A phenylalanine on a helix, with CDR2 of the starting nanobody gathered around it, was the most distinctive residue of the site on the target, a bacterial Rrf2 family transcriptional regulator. All structures and effects on binding described here were computed, not measured.

Target sequence: MRFSRTTEHAIRVMVFLANNKDRRFSVNQLHQRLNIPYKYLGRLMGKLATAGFVEAVLGKQGGYQIKGKLTEIFLYQIIEVVEGLDDYDRCILGFSECNDNNPCSMHKFWIKHRQAIKQMLFSTSLADLTEDPNIRF

Starting nanobody, numbered sequentially along the chain: QVQLVESGGGLVQAGGSLRLSCAASGITFSIYNMGWYRQAPGKERELVAGIVRDDDFTYYADSVKGRFTISRDNAKNTVYLQMNSLKPEDTAVYYCAASLTKYGPAAYWGQGTQVTVSS

The two are predicted to dock like this:
């Protein structure tokens, strides 16, 4: 199991902005600092701004800046905004109706790990991810 | 207009229990994720527990896991927090929050209810 590329980029951008919460960054600056494709970043930042996680400021001193309290922004919210959470409720083998009453061959071995992953996504904040600013992102 | 009203707070001895309630009005309750947060004096407000819409998934801060239980009653538009084995560290104002998960941070907050745990 791993994050999609969209989710990887969104989390990396959000952690970067959280570690630099007093500053604004243009899409080009984010592209250069994070090595995320420029064209893709513009769309991503638009989604994050529309959702209220970042503030877009126009003008020569403008750019994107983190918005809100870091202790109240969670991984699941970021993921939902950029691609949705459906993949974290789906069967590991891809069956559409997979549960305790209609399991696939992997269900009983996977279910508690899936629940643990969801717990982590719902309870991990940006504040948690930025506790040590020297850790890479 | 949306209103969230907490109740059930109070003074309790360590090791005791309290049940908080949050009555919601002015929303279609079933489409909101509901949560409990708390704020101790001089600290930032922090997550305590949450429950995803449709009552399928609950999650907890590590500090309360195993002691607190969040639940909801969609017929009464009410979310609950059962707090067992209370510690002095649990002393805080407890806030109910409602979030439309798709568009960012919590959209609505209650006024809060004080919980005080004495030794």
């Amino acid at each position: 199991m791993r994050f999609s590329r969209t989710t990887e980029h969104a989390i990396r951008v959000m952690v970067f902005l959280a570690n630099n919460k007093d500053r604004r960054f243009s899409v080009n600056q984010l592209h250069q600092r994070l090595n995320i494709p420029y064209k893709y970043l513009g769309r991503l930042m638009g989604k994050l701004a529309t959702a209220g996680f970042v503030e877009a400021v126009l003008g020569k001193q403008g750019g994107y800046q983190i918005k809100g309290k870091l202790t109240e922004i969670f991984l699941y919210q970021i993921i939902e905004v950029v691609e949705g959470l459906d993949d974290y409720d789906r069967c590991i083998l891809g069956f559409s109706e997979c549960n305790d009453n209609n399991p696939c061959s992997m269900h009983k071995f996977w279910i508690k790990h899936r629940q643990a992953i969801k717990q982590m996504l719902f309870s991990t904040s940006l504040a948690d991810l930025t506790e040590d600013p020297n850790i890479r992102f | 207009q949306v209103q969230l009203v907490e109740s059930g707070g109070g003074l309790v001895q360590a090791g005791g229990s309290l049940r908080l309630s949050c009555a919601a009005s002015g929303i279609t309750f079933s489409i909101y994720n509901m949560g409990w947060y708390r704020q101790a004096p001089g600290k930032e407000r922090e997550l305590v527990a949450g429950i995803v819409r449709d009552d399928d998934f609950t999650y907890y801060a590590d500090s309360v896991k195993g002691r607190f239980t969040i639940s909801r009653d969609n017929a009464k538009n009410t979310v609950y927090l059962q707090m067992n084995s209370l510690k002095p560290e649990d002393t805080a104002v407890y806030y109910c929050a409602a979030s439309l998960t798709k568009y960012g941070p919590a959209a609505y907050w209650g006024q809060g209810t004080q919980v005080t745990v004495s030794s």

That phenylalanine, target Phe122, met binder Val52, Phe57 and Tyr59. The nanobody's framework lay against target Thr71, Glu72 and Phe74, and CDR3 against Phe53, Tyr76 and Gln77. Each variant was compared with the parent sequence, meaning the best design up to that point.

K102I, in CDR3, probably left the binder holding the target far less tightly. Lys102 had only grazed target Glu80, yet the isoleucine variant could not be placed reliably on the target. Losing a positive charge near that glutamate may have mattered, but so faint a contact did not explain the size of the effect.

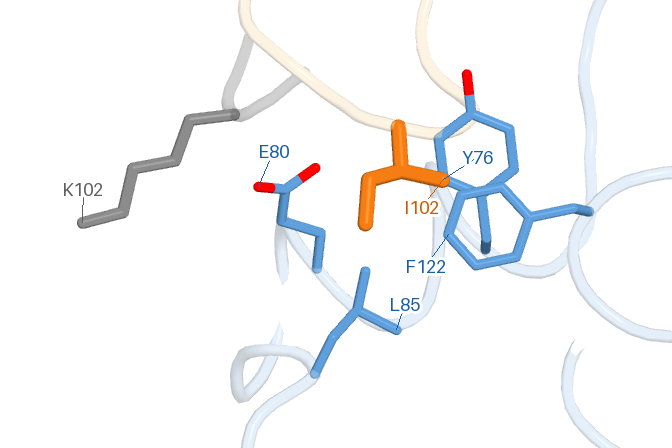
K102I overlaid on the parent pose near target Tyr76, Glu80, Leu85 and Phe122, with the old side chain gray, the new one orange and target residues blue. Only one of the repeated predictions is pictured each time, with dashes for its possible hydrogen bonds; a bond that most other predictions lack is treated as absent in the text.

For the Y59M variant, in CDR2, predicted affinity declined sharply. Tyr59 had packed against target Phe122, whereas methionine gave no dependable binding geometry. A flexible hydrophobic chain was apparently a poor replacement for a flat aromatic ring.

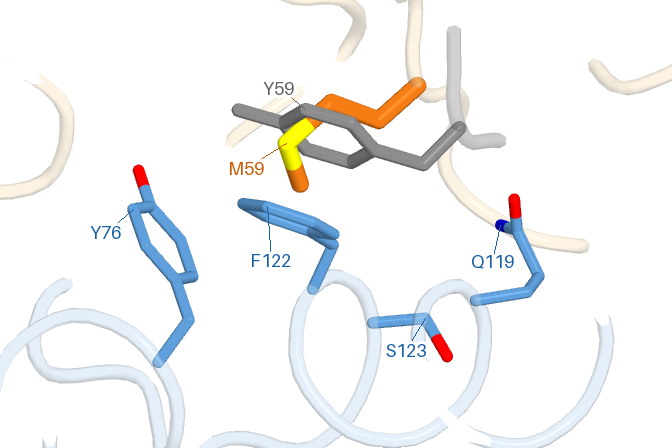
Y59M with target Tyr76, Gln119, Phe122 and Ser123.

F57H, also in CDR2, made predicted binding much weaker. Phe57 had rested on target Lys118, Gln119 and Phe122, and with histidine the complex was no longer well defined. The smaller, more polar ring may have been ill suited to covering Phe122 and the aliphatic parts of its neighbors.

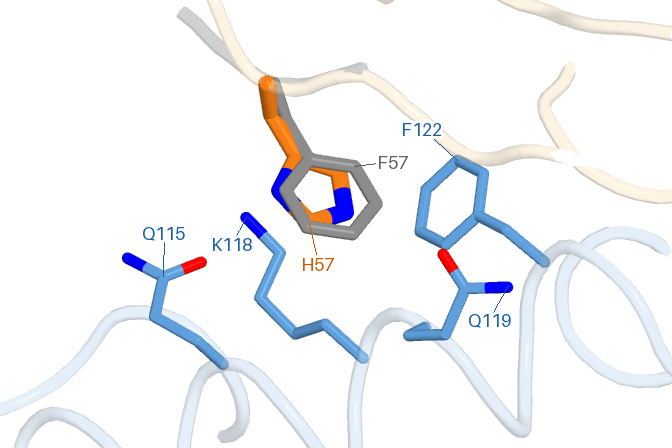
F57H overlaid on the parent pose near target Gln115, Lys118, Gln119 and Phe122.

According to the structural model, S99R in CDR3 increased binding to the target. Ser99 had scarcely reached target Gln77, but Arg99 formed a hydrogen bond to the backbone of target Glu72. Binder Pro105 also gained packing against target Gly52, while binder Gly104 lost its backbone hydrogen bond to Gln77. Arginine's long reach and hydrogen-bond donors plausibly accounted for the gain, and S99R entered the parent sequence.

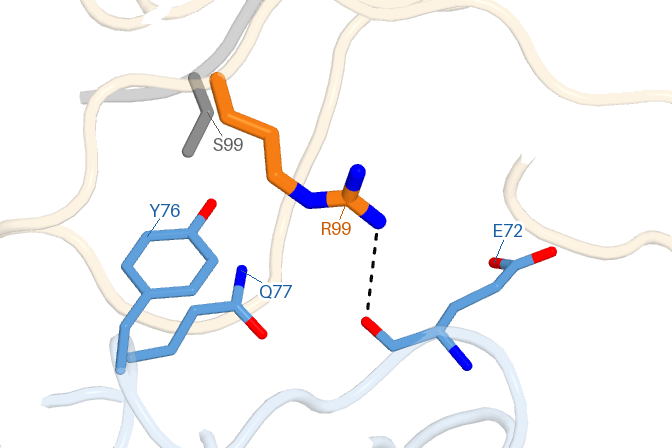
S99R with target Glu72, Tyr76 and Gln77.

Put simply, Y59E was predicted to make this binder stick far less tightly. The packing of Tyr59 on target Phe122 gave way to an uncertain binding arrangement. Glutamate removed the ring and probably brought a charge up against a nonpolar surface.

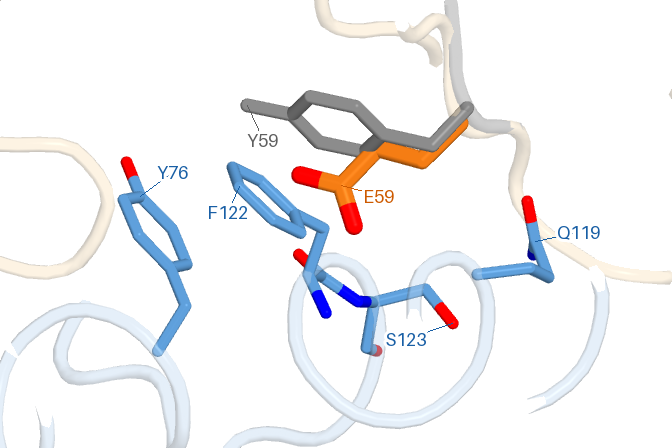
Y59E overlaid on the parent pose near target Tyr76, Gln119, Phe122 and Ser123.

F29S, in CDR1, probably left the binder gripping the target much more tightly. Neither Phe29 nor Ser29 made a lasting contact with the target. Elsewhere, however, binder Asn33 gained a hydrogen bond to target Tyr76, and Gly104 recovered its backbone bond to target Gln77. Position 29 commonly anchors CDR1 to the nanobody core, so a smaller residue may have let the loops settle differently. F29S joined S99R in the parent sequence.

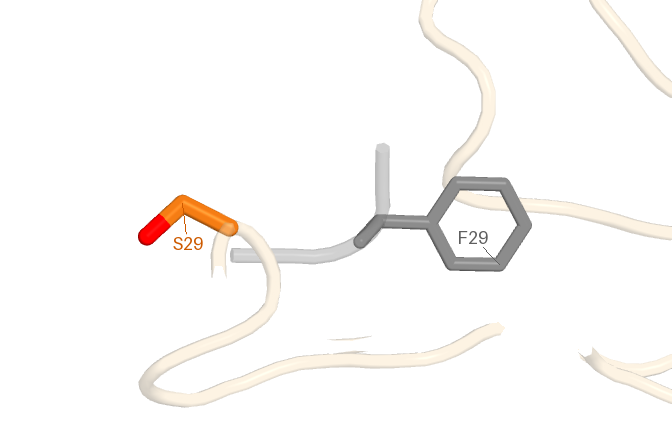
F29S, with the earlier binder overlaid on the new pose and no target residue close enough to be drawn.

When Y59M was tried on this updated parent, predicted affinity again fell steeply. Tyr59 had still packed on target Phe122, and the methionine variant again lacked a reliable placement. The substitutions in CDR1 and CDR3 had evidently not eased the dependence on this tyrosine.

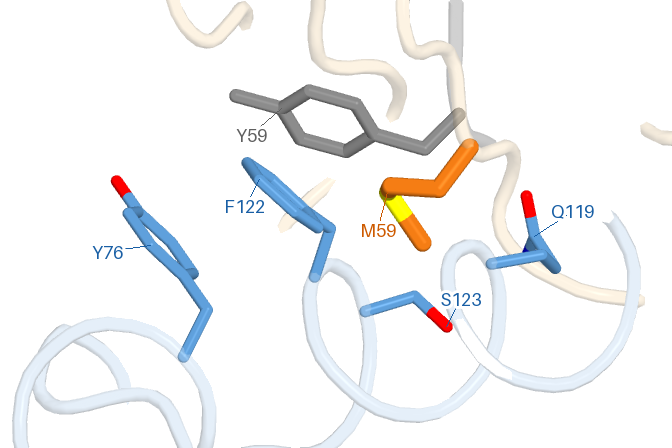
Y59M overlaid on the parent pose near target Tyr76, Gln119, Phe122 and Ser123.

R99Y made predicted binding weaker. The hydrogen bond from Arg99 to the target Glu72 backbone disappeared, and Tyr99 only brushed target Phe74, Tyr76 and Gln77. Binder Tyr103 gained packing on target Ala51, without making up the loss. Bulk alone did not seem to replace arginine's polar contact.

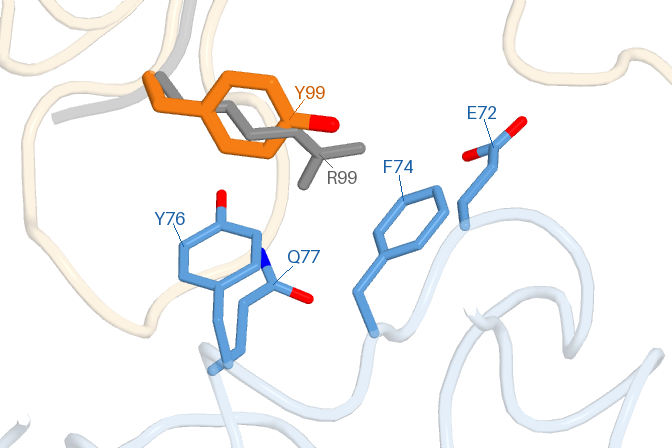
R99Y with target Glu72, Phe74, Tyr76 and Gln77.

In the structural model, G104R in CDR3 left binding essentially unaffected. Arg104 kept glycine's backbone hydrogen bond to target Gln77, added one to the backbone of target Thr50 and packed on Ala51. Binder Lys102 also packed on target Tyr76, and binder Asp55 no longer sat near the like charge of target Asp89. These seemingly favorable changes did not explain the neutral result, and the parent sequence was retained.

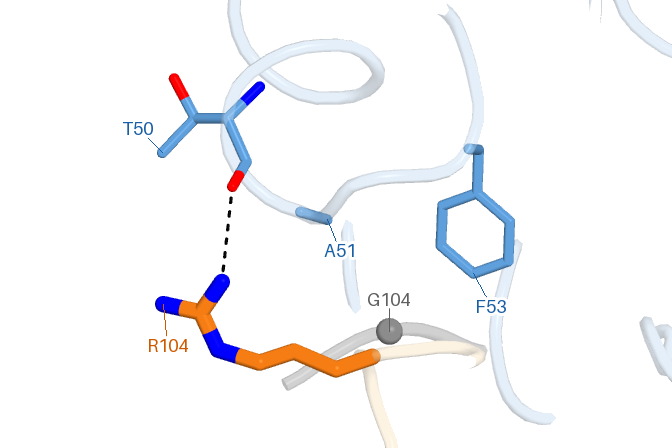
G104R with target Thr50, Ala51 and Phe53.

With Y103F, also in CDR3, the binder was expected to stick about as before. Tyr103 had lightly touched target Ala51, whereas Phe103 packed on target Val81, and Gly104 lost its backbone bond to target Gln77. The hydroxyl appeared dispensable, with new packing perhaps offsetting the lost bond. The substitution was not carried forward.

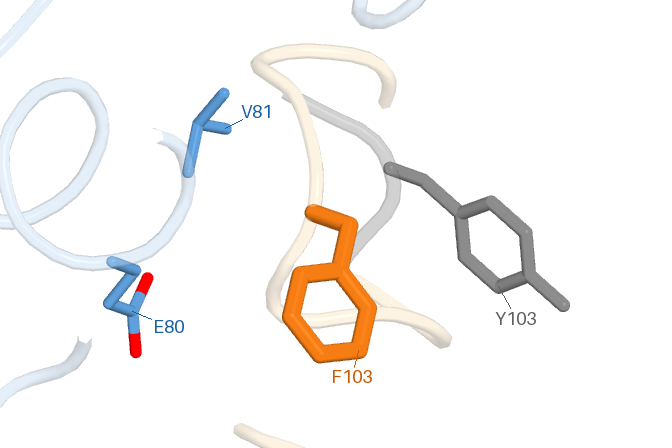
Y103F with target Glu80 and Val81.

R99D probably left the binder attached less tightly. Asp99 made only glancing contact with target Tyr76 and Gln77, in place of arginine's bond to the Glu72 backbone, and binder Pro105 lost its packing on target Gly52 and Phe53. Like serine and tyrosine, aspartate did not reproduce that bond, and its negative charge may also have been unwelcome near Glu72.

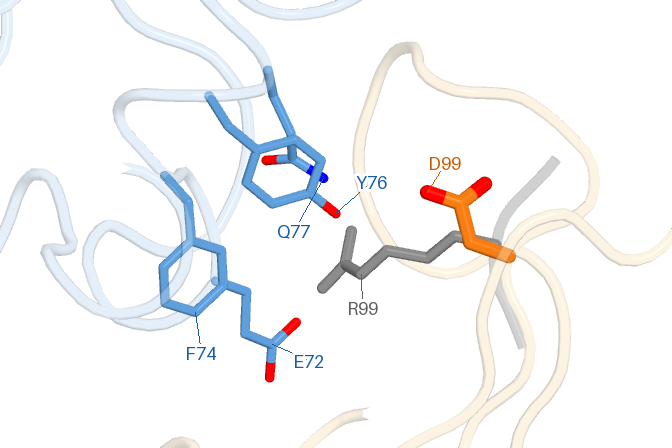
R99D with target Glu72, Phe74, Tyr76 and Gln77.

For the G104L variant, predicted affinity held roughly steady. Glycine's backbone hydrogen bond to target Gln77 was exchanged for leucine packing against target Glu80. Together with G104R, this suggested that the position had room for large side chains but gained little from them. Gly104 stayed in the parent sequence.

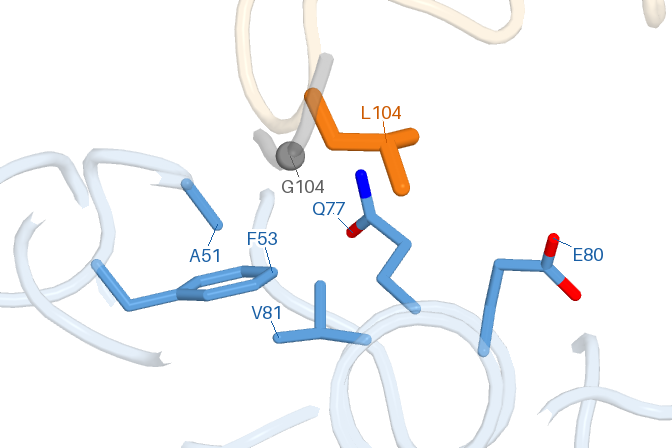
G104L with target Ala51, Phe53, Gln77, Glu80 and Val81.

Y59V made computed binding much weaker. Val59 still packed on target Phe122, as the tyrosine had, and also touched Gln119 and Ser123. Binder Tyr32 gained a hydrogen bond to target Glu80, but Arg99 lost its bond to the Glu72 backbone. Taken with methionine and glutamate, valine suggested that touching Phe122 was insufficient and that tyrosine's broad ring helped to seat the whole binder.

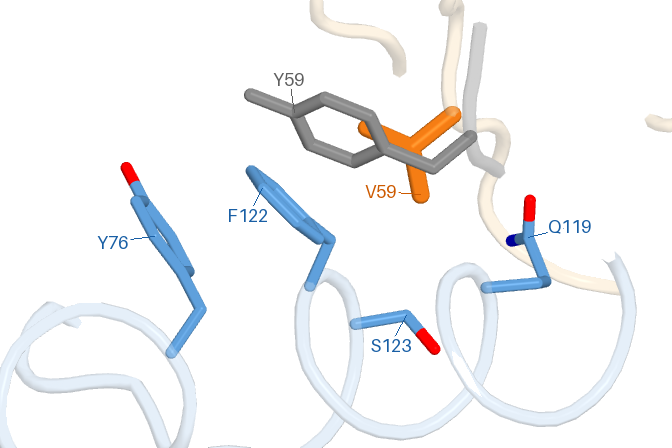
Y59V with target Tyr76, Gln119, Phe122 and Ser123.

According to the model, N33G in CDR1 greatly decreased binding. Asn33 had formed a hydrogen bond to target Tyr76, whereas glycine made no persistent contact. Binder Arg99 switched from the Glu72 backbone to Tyr76, binder Tyr37 lost its packing on target Phe74, and Pro105 lost its packing on target Gly52. The asparagine therefore seemed to support the surrounding interface as well as making its own bond.

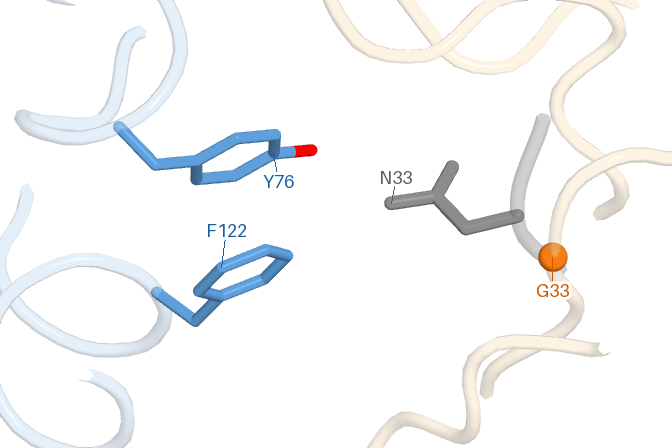
N33G with target Tyr76 and Phe122.

Put simply, F57M was predicted to leave the binder sticking much as before. In this parent, Phe57 packed on target Gln115, Lys118 and Phe122, while Met57 covered Lys118, Gln119 and Phe122. A backbone hydrogen bond to Gln119 passed from binder Tyr60 to Thr58, and Asp55 no longer lay close to target Asp89. Alongside F57H, tested in the starting design, this suggested that nonpolar character mattered more here than a ring. Phe57 was retained.

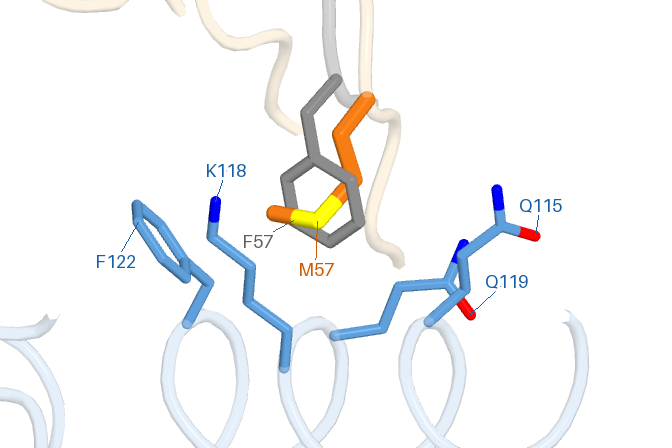
F57M with target Gln115, Lys118, Gln119 and Phe122.

The best design overall carried F29S and S99R. It had a confidently modeled interface and was predicted to bind far better than the starting nanobody.

Final sequence: QVQLVESGGGLVQAGGSLRLSCAASGITSSIYNMGWYRQAPGKERELVAGIVRDDDFTYYADSVKGRFTISRDNAKNTVYLQMNSLKPEDTAVYYCAARLTKYGPAAYWGQGTQVTVSS

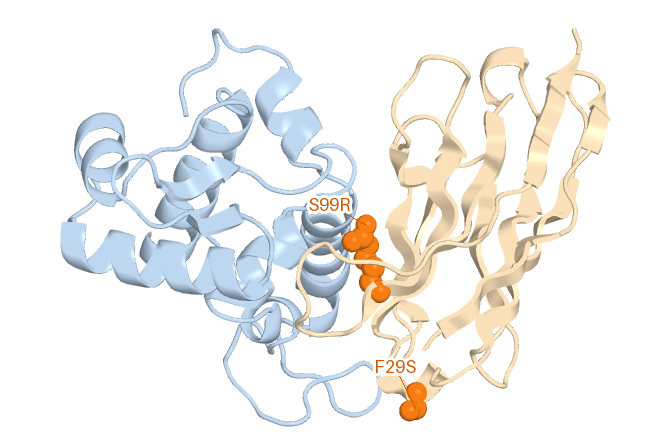
The final complex, with the target pale blue, the binder pale orange and the side chains that differ from the start shown as orange spheres.

The predictions favored a binder that covered target Phe122 with tyrosine at position 59 and a sizable nonpolar residue, phenylalanine or methionine, at 57. They also favored Asn33 bonding to target Tyr76, Arg99 reaching the target Glu72 backbone, lysine over isoleucine at 102, and serine over phenylalanine at the noncontacting position 29. In the framework, Tyr37 and Leu47 packed on target Phe74 and Arg45 formed a salt bridge with Glu72, although none of these was varied. Positions 103 and 104 tolerated the substitutions tried, with no predicted gain. The residues to avoid, by these predictions, were methionine, glutamate or valine at 59, histidine at 57, glycine at 33, and tyrosine or aspartate at 99.